# Substitutions in an antibody Fv against an SRPBCC family protein

The starting design was an antibody Fv modelled against strands and adjoining loops of an SRPBCC family protein from Bacteroidota. All structures and binding effects here come from prediction, not measurement.

Target: MGARSTETGQVTNTTDREIVTTRIIEAQRELVWKAFTDPKALAQWYGPNGFKLTTKVFEFEEGGDWIFVMHSPDGRDYPNWVQFRTITRPARIMHDHGADEGEVMFRAEITFDDLGDRTRVTLRSVFSTKEALEVVVREHGAVEGAKQTLARLDEYLKQIRNNG

Starting design: VH: EVKLQESGGGLVQPGGSLKLSCATSGFAFDFYYMYWVRQTPEKRLEWVAYITDEEYSPYYPDTVKGRFTISRDNAKNTLYLQMSRLKSEDTAMYYCARGMMGRGMAYWGQGTTVTVSS VL: DIVLTQSPSSLSASLGDTITITCHASQNVGKSLSWYQQKPGNIPKLLIYKASYLFTGVPSRFSGSGSGTGFTLTISSLQPEDIATYYCQQQYKNTVTFGGGTKLEIK

This is the structural model for those sequences.
Amino acid sequence: MGARSTETGQVTNTTDREIVTTRIIEAQRELVWKAFTDPKALAQWYGPNGFKLTTKVFEFEEGGDWIFVMHSPDGRDYPNWVQFRTITRPARIMHDHGADEGEVMFRAEITFDDLGDRTRVTLRSVFSTKEALEVVVREHGAVEGAKQTLARLDEYLKQIRNNG
Amino acid sequence: EVKLQESGGGLVQPGGSLKLSCATSGFAFDFYYMYWVRQTPEKRLEWVAYITDEEYSPYYPDTVKGRFTISRDNAKNTLYLQMSRLKSEDTAMYYCARGMMGRGMAYWGQGTTVTVSS
Amino acid sequence: DIVLTQSPSSLSASLGDTITITCHASQNVGKSLSWYQQKPGNIPKLLIYKASYLFTGVPSRFSGSGSGTGFTLTISSLQPEDIATYYCQQQYKNTVTFGGGTKLEIK
């Protein structure tokens, strides 16, 4: 089965306030890891279709911050603040994510399963409340956005292979 | 709105026990470390205990280790401090606080007073 | 345990001054150092965390700097509402300690 039950770990009963998205990425795990940990790479692939990002702070270490703005295709800006909690290279990143400091909208766990020349990436997002999840699903298309984000990662890594 | 409300303070004799509670609302309690911090009559701030979010790992300074027990009930969004073998130097205002390692404590309750006096 | 030593213990300054308060840690705490303001009769209020991050809603005339063992809180353009006691606090690993406080008065 996909990575949900075996790869997301076990947390206290959060199934009513989480989104889990999995994709097999056509790249070795080390290359996939690098794409998540390099702000220049993140600027090229991270986010739903049509979004771009600008990073203000990127401190990839436990206790570090990633502070950035997502620029939507319609010209709106969305501030983002990530706080890295656990980093187990090259297999797992756990971080808190919100718009502003100190207020966690969701907790994200990213896992990277080694499939040889490919990698299974799982994004698990646990929202602060069920209501918060419902808002982002209904009003912002969070499930489709997460799928698009992983599709963009896959395409980015294919382009890197072709260029060099 | 983030809310923290302490209760259970009072007057107790040396050697006695008290259990403090901190009821919380307005945030995902299981996403945060929770702290007890006290302020002495001399206005010194002293950390008393903290407990981690997922592992429920408690930490204490030597001054209270073995006498105080921090616990959390994530289903009730409530933090506890069981205090035993109280001494006069435990007299203080006891605050609960929400924080995260290395990021300070941004939200504090109003405190509950513990007075240890014969 | 990690001891935090604040200097000075008290300070008197004029409106409009720039003042500094220092906090020395007995061991390297990286950037895991926070500053709090406590006005008389009030609970402590977070000003700065991770040595230099200004907490939301705190005026920009407050700033923090340092890493390792030496840290500084700077208040520029001192205002009447800045009358308070200021505390530093570390949580580098499993322990939390506070400095002894610095009482600021306006003359």

Numbering is sequential along each chain, and binder residues are marked heavy or light.

Heavy F31 lay against target V104, R107 and V126 to S128, with heavy Y32 also on target V104. Much of the rest was charge pairing: heavy D53 and E54 met the target's basic R85/R107 patch, heavy R98 met target E103, and heavy R103 and light K50 converged on target D65.

## 1. Heavy Y to K at position 32

Heavy Y32 rested on target V104 and hydrogen-bonded to its backbone. The predicted interface after this substitution was less stable than that of the start, which remained the current lead.

The lysine paired with target E103, but the pose shifted and heavy F31 lost its backbone hydrogen bond to target R107. A new charge pair probably could not replace the ring's support.

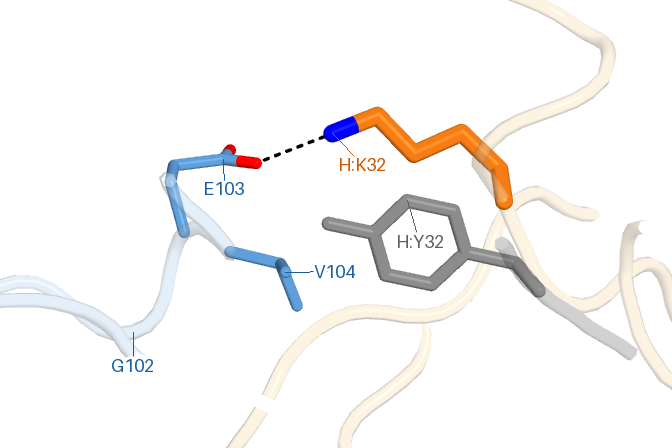
Heavy Y (gray) to K (orange) at position 32, with target G102, E103 and V104 (blue). Each close-up shows one of several predicted models, with close polar atoms joined by dashes; the discussion ignores those that don't recur across predictions.

## 2. Heavy D to T at position 53

Heavy D53 formed salt bridges with target R85 and R107. The threonine form was predicted to perform on a par with the current lead and was not kept.

Threonine hydrogen-bonded to and lay against target R107. In a shifted pose, heavy E54 reached target R124 while heavy Y32 left target V104, so gains may have balanced losses.

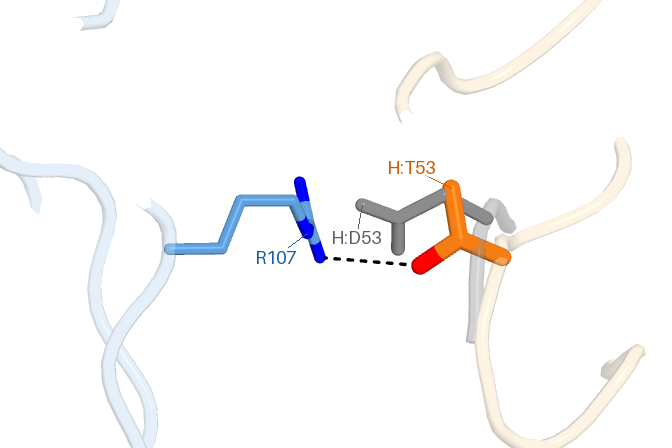
Heavy D to T at position 53 beside target R107, with the old binder laid onto the new pose.

## 3. Light L to F at position 54

Light L54 only grazed target E101. With phenylalanine introduced, predicted affinity held steady, and leucine stayed.

The ring found no lasting contact, suggesting that this position contributed little.

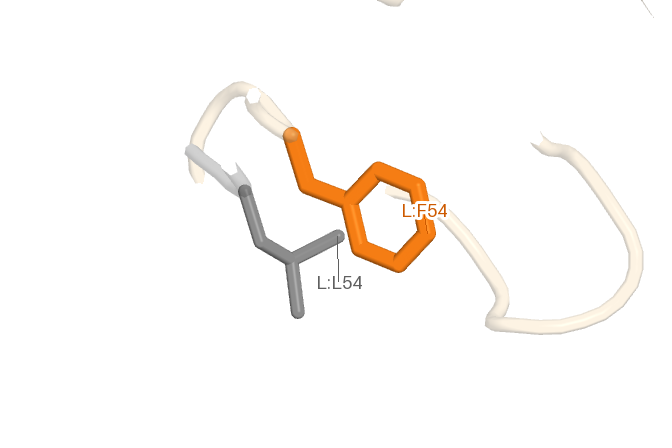
Light L to F at position 54, with no target residue close enough to draw.

## 4. Light K to N at position 50

Light K50 formed salt bridges with target E59 and D65 and hydrogen-bonded to the target's G63 backbone. The modelled interface was less stable afterward, and the candidate was dropped.

Asparagine merely brushed target D65 and W81, and the pose moved. It was probably too short, and lacked the charge, to engage this acidic patch.

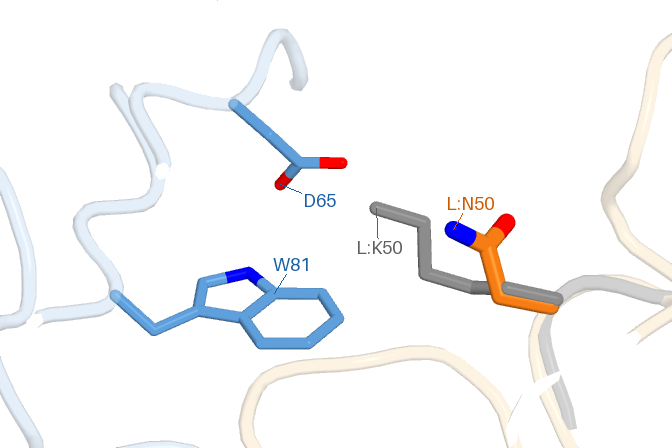
Light K to N at position 50 near target D65 and W81, with the old binder laid onto the new pose.

## 5. Light Y to I at position 53

Light Y53 skimmed target V57, E59, D65 and I67. The isoleucine form was computed to match the current lead, which stood.

Isoleucine made no stable contact, so the ring's glancing contacts apparently added little.

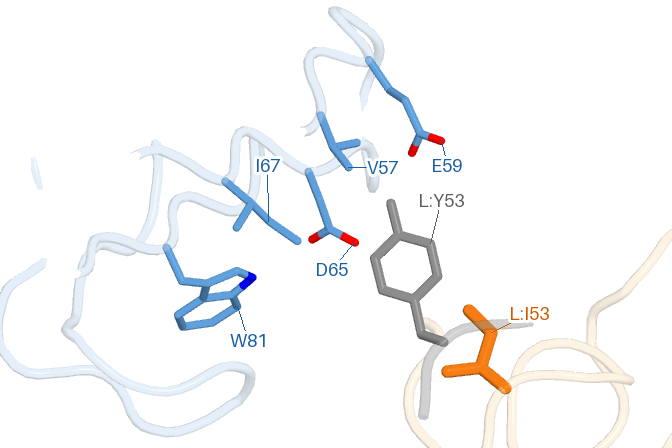
Light Y to I at position 53, with target V57, E59, D65, I67 and W81.

## 6. Heavy E to N at position 54

Heavy E54 formed a salt bridge with target R107. With asparagine introduced, expected affinity was about the same, and glutamate was retained.

Asparagine made only faint contact with target M94 and R107. Heavy D53 still paired with that arginine, perhaps making the lost bridge redundant.

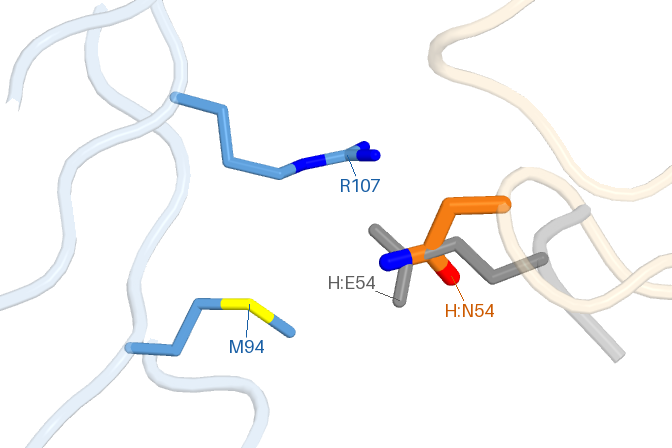
Heavy E to N at position 54, with target M94 and R107.

## 7. Light F to L at position 55 and T to D at position 56

Light F55 grazed target E101, and light T56 hydrogen-bonded to it. The predicted interface was about as stable as before, and neither substitution was kept.

Neither new residue held a target contact, and light Y49 no longer lay against target E101. These peripheral contacts seemed dispensable.

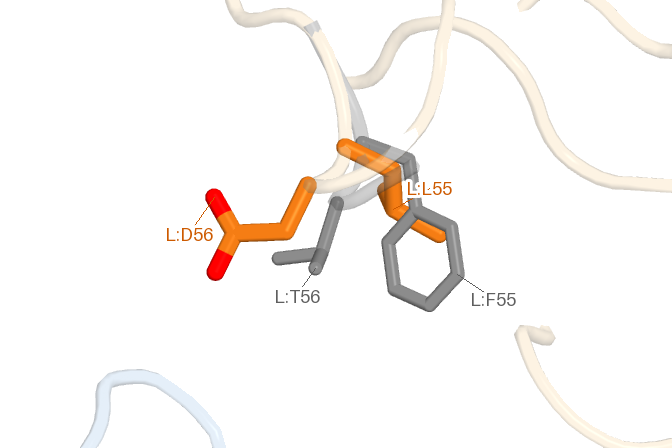
Light F to L at position 55 and T to D at position 56, with the old binder laid onto the new pose and no target residue close enough to draw.

## 8. Heavy R to S at position 98

Heavy R98 paired with target E103 and hydrogen-bonded to the target's G102 backbone. The serine form was predicted to perform worse than the current lead and was discarded.

Serine held neither contact, and heavy Y32 lost its grip on target V104. The long, positive arginine probably secured this target loop for its neighbour too.

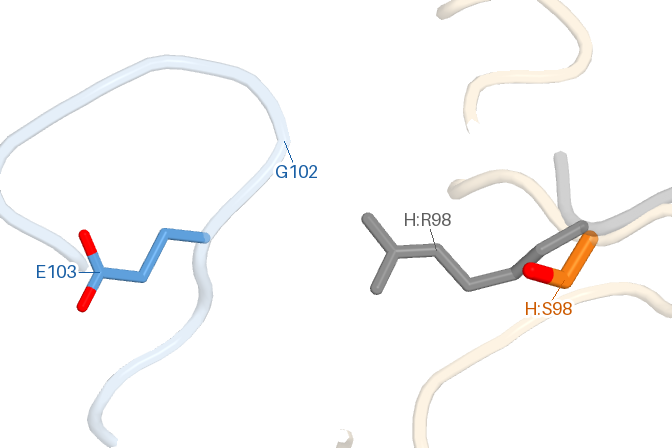
Heavy R to S at position 98, with target G102 and E103.

## 9. Heavy F to Y at position 31

Heavy F31 nestled among target V104, R107, V126, F127 and S128, with a backbone hydrogen bond to R107. With tyrosine introduced, predicted affinity fell, so phenylalanine stayed.

Tyrosine kept the target V104 and R107 contacts and hydrogen-bonded to the V126 backbone, but lost the remaining packing. Heavy D30 also parted from target R17. Accommodating the hydroxyl likely spoiled a close fit.

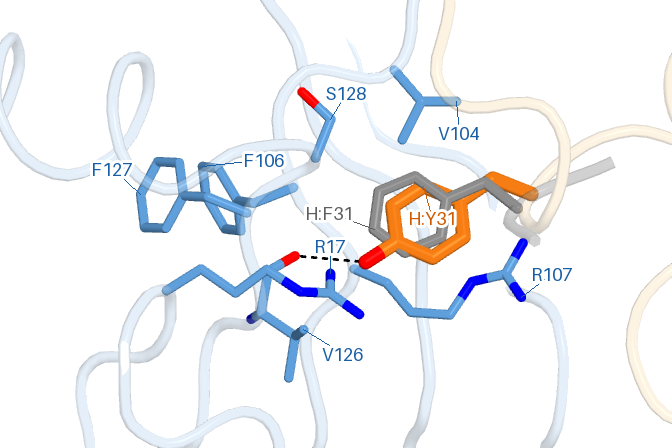
Heavy F to Y at position 31, with target R17, V104, R107 and V126 to S128.

## 10. Heavy Y to V at position 107

Heavy Y107 hydrogen-bonded to target E103. The modelled interface after this substitution was more stable, and the candidate became the current lead.

Valine had no persistent target contact, so the contacts do not explain the gain.

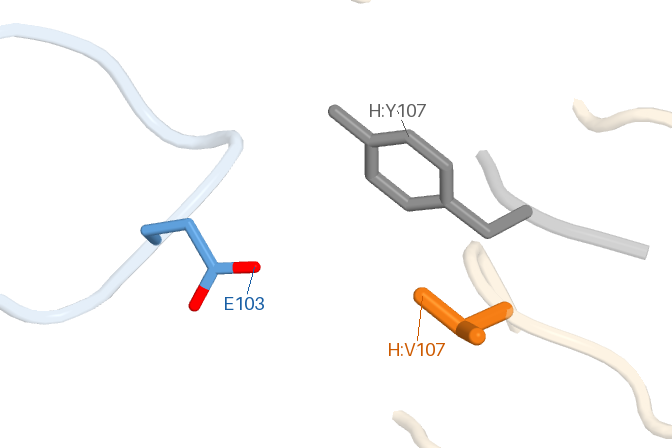
Heavy Y to V at position 107, with target E103.

## 11. Light K to N at position 50, alongside heavy V107

In the current lead, light K50 bridged target E59 and D65. The asparagine form was predicted to perform far worse, and lysine stayed.

Asparagine lost touch with the target, and packing by heavy R103 on target Q83 also disappeared. As in candidate 4, the acidic patch appeared to need a long, positive side chain.

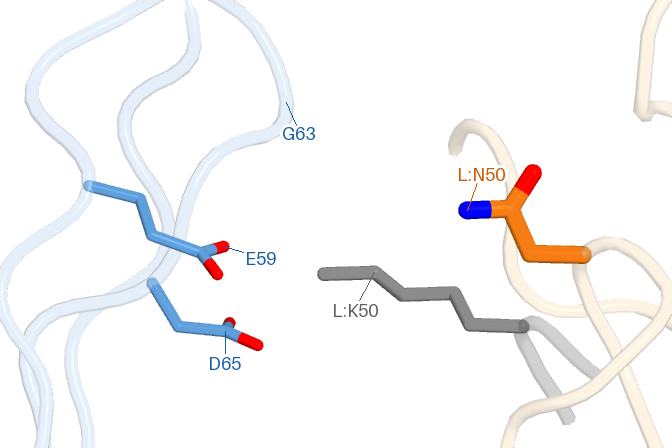
Light K to N at position 50, with target E59, G63 and D65.

## 12. Heavy Y to D at position 33

Heavy Y33 just brushed target R85. With aspartate introduced, computed affinity fell, and the current lead stood.

Aspartate also only brushed target R85, forming no salt bridge. Contacts around target E101 to E103 rearranged, with light Y49 and F55 losing packing, so the tyrosine may have supported the interface indirectly.

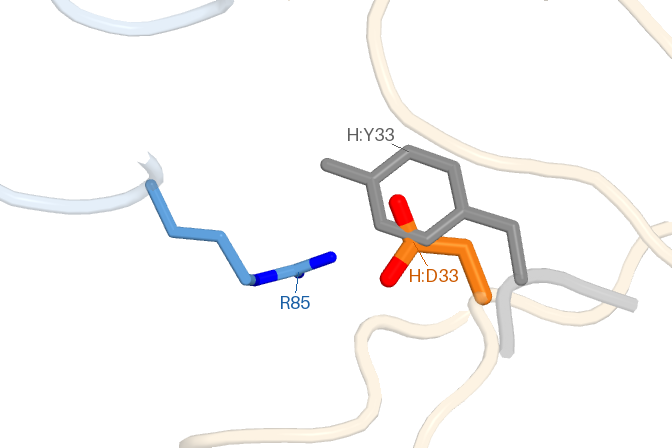
Heavy Y to D at position 33, with target R85.

## 13. Heavy D to E at position 30 and light F to G at position 55

Heavy D30 touched target T12 and paired with target R17, while light F55 rested on target E101 and G102. The predicted interface was more stable, and both substitutions joined heavy V107 in the current lead.

Glutamate kept the salt bridge, and glycine made no lasting contact. Heavy Y32 and M100 gained contacts with target G102, and heavy R103 paired with target E101. Closer engagement of that loop may have helped, but neither substitution can be credited alone.

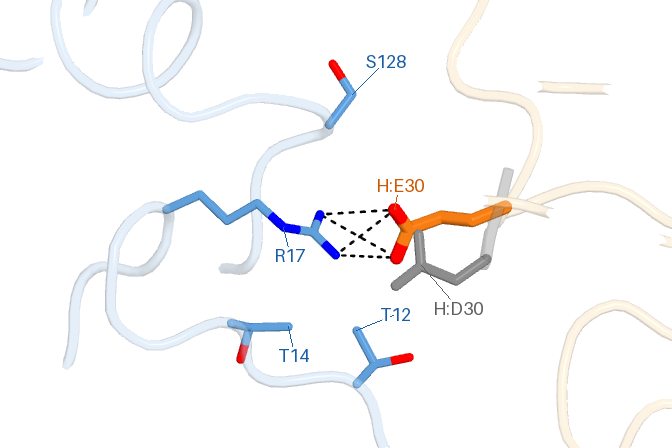
Heavy D to E at position 30, with target T12, T14, R17 and S128.

## 14. Heavy E to I at position 30

Heavy E30 formed a salt bridge with target R17. The isoleucine form was predicted to perform better than the current lead and replaced it.

Isoleucine settled against target S128, and heavy R103 regained packing on target Q83. Burying charged groups costs them their bound water, so nonpolar packing may have been worth more than the bridge.

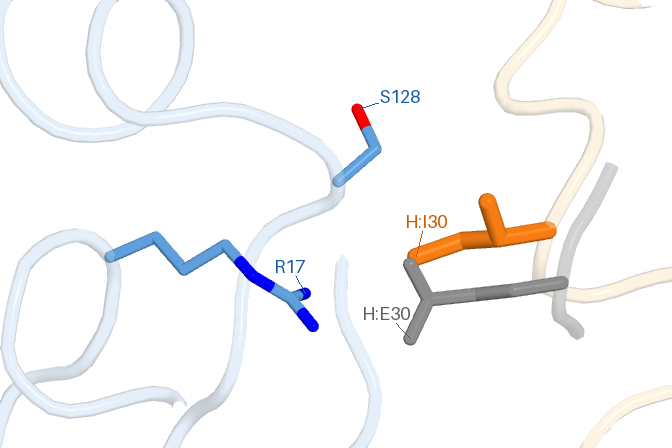
Heavy E to I at position 30, with target R17 and S128.

## What the predictions favor

Candidate 14 was the best overall, with far better predicted binding than the start. It carried heavy I30, heavy V107 and light G55.

Final design: VH: EVKLQESGGGLVQPGGSLKLSCATSGFAFIFYYMYWVRQTPEKRLEWVAYITDEEYSPYYPDTVKGRFTISRDNAKNTLYLQMSRLKSEDTAMYYCARGMMGRGMAVWGQGTTVTVSS VL: DIVLTQSPSSLSASLGDTITITCHASQNVGKSLSWYQQKPGNIPKLLIYKASYLGTGVPSRFSGSGSGTGFTLTISSLQPEDIATYYCQQQYKNTVTFGGGTKLEIK

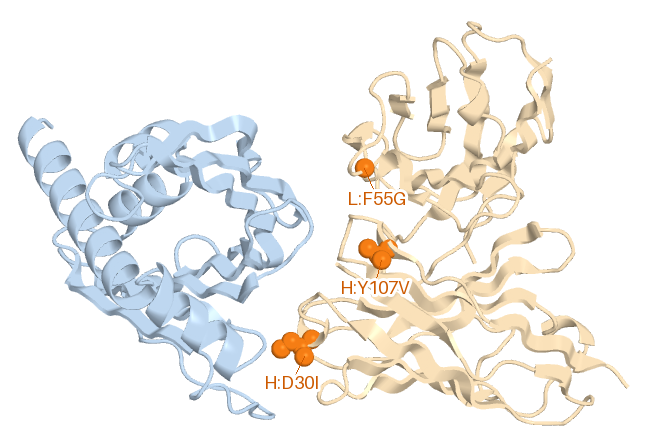
The final complex, with the target pale blue, the binder pale orange and side chains that differ from the start as orange spheres.

The predictions favor aromatic packing around target V104, from phenylalanine at heavy 31 and tyrosine at heavy 32. They also favor long, positive side chains: heavy R98 at target G102 and E103, and light K50 near target E59 and D65, although in the final model that lysine held only the target's G63 backbone. Heavy R103 paired with target D65 and E101 but was never varied.

Isoleucine is preferred to either acid at heavy 30, and valine to tyrosine at heavy 107. Heavy 53 and 54 each tolerated losing their charge separately, and light 53 to 56 accepted the substitutions tried. The predictions argue against adding a hydroxyl at heavy 31, replacing the rings at heavy 32 or 33 with charges, and placing short, neutral residues at heavy 98 or light 50.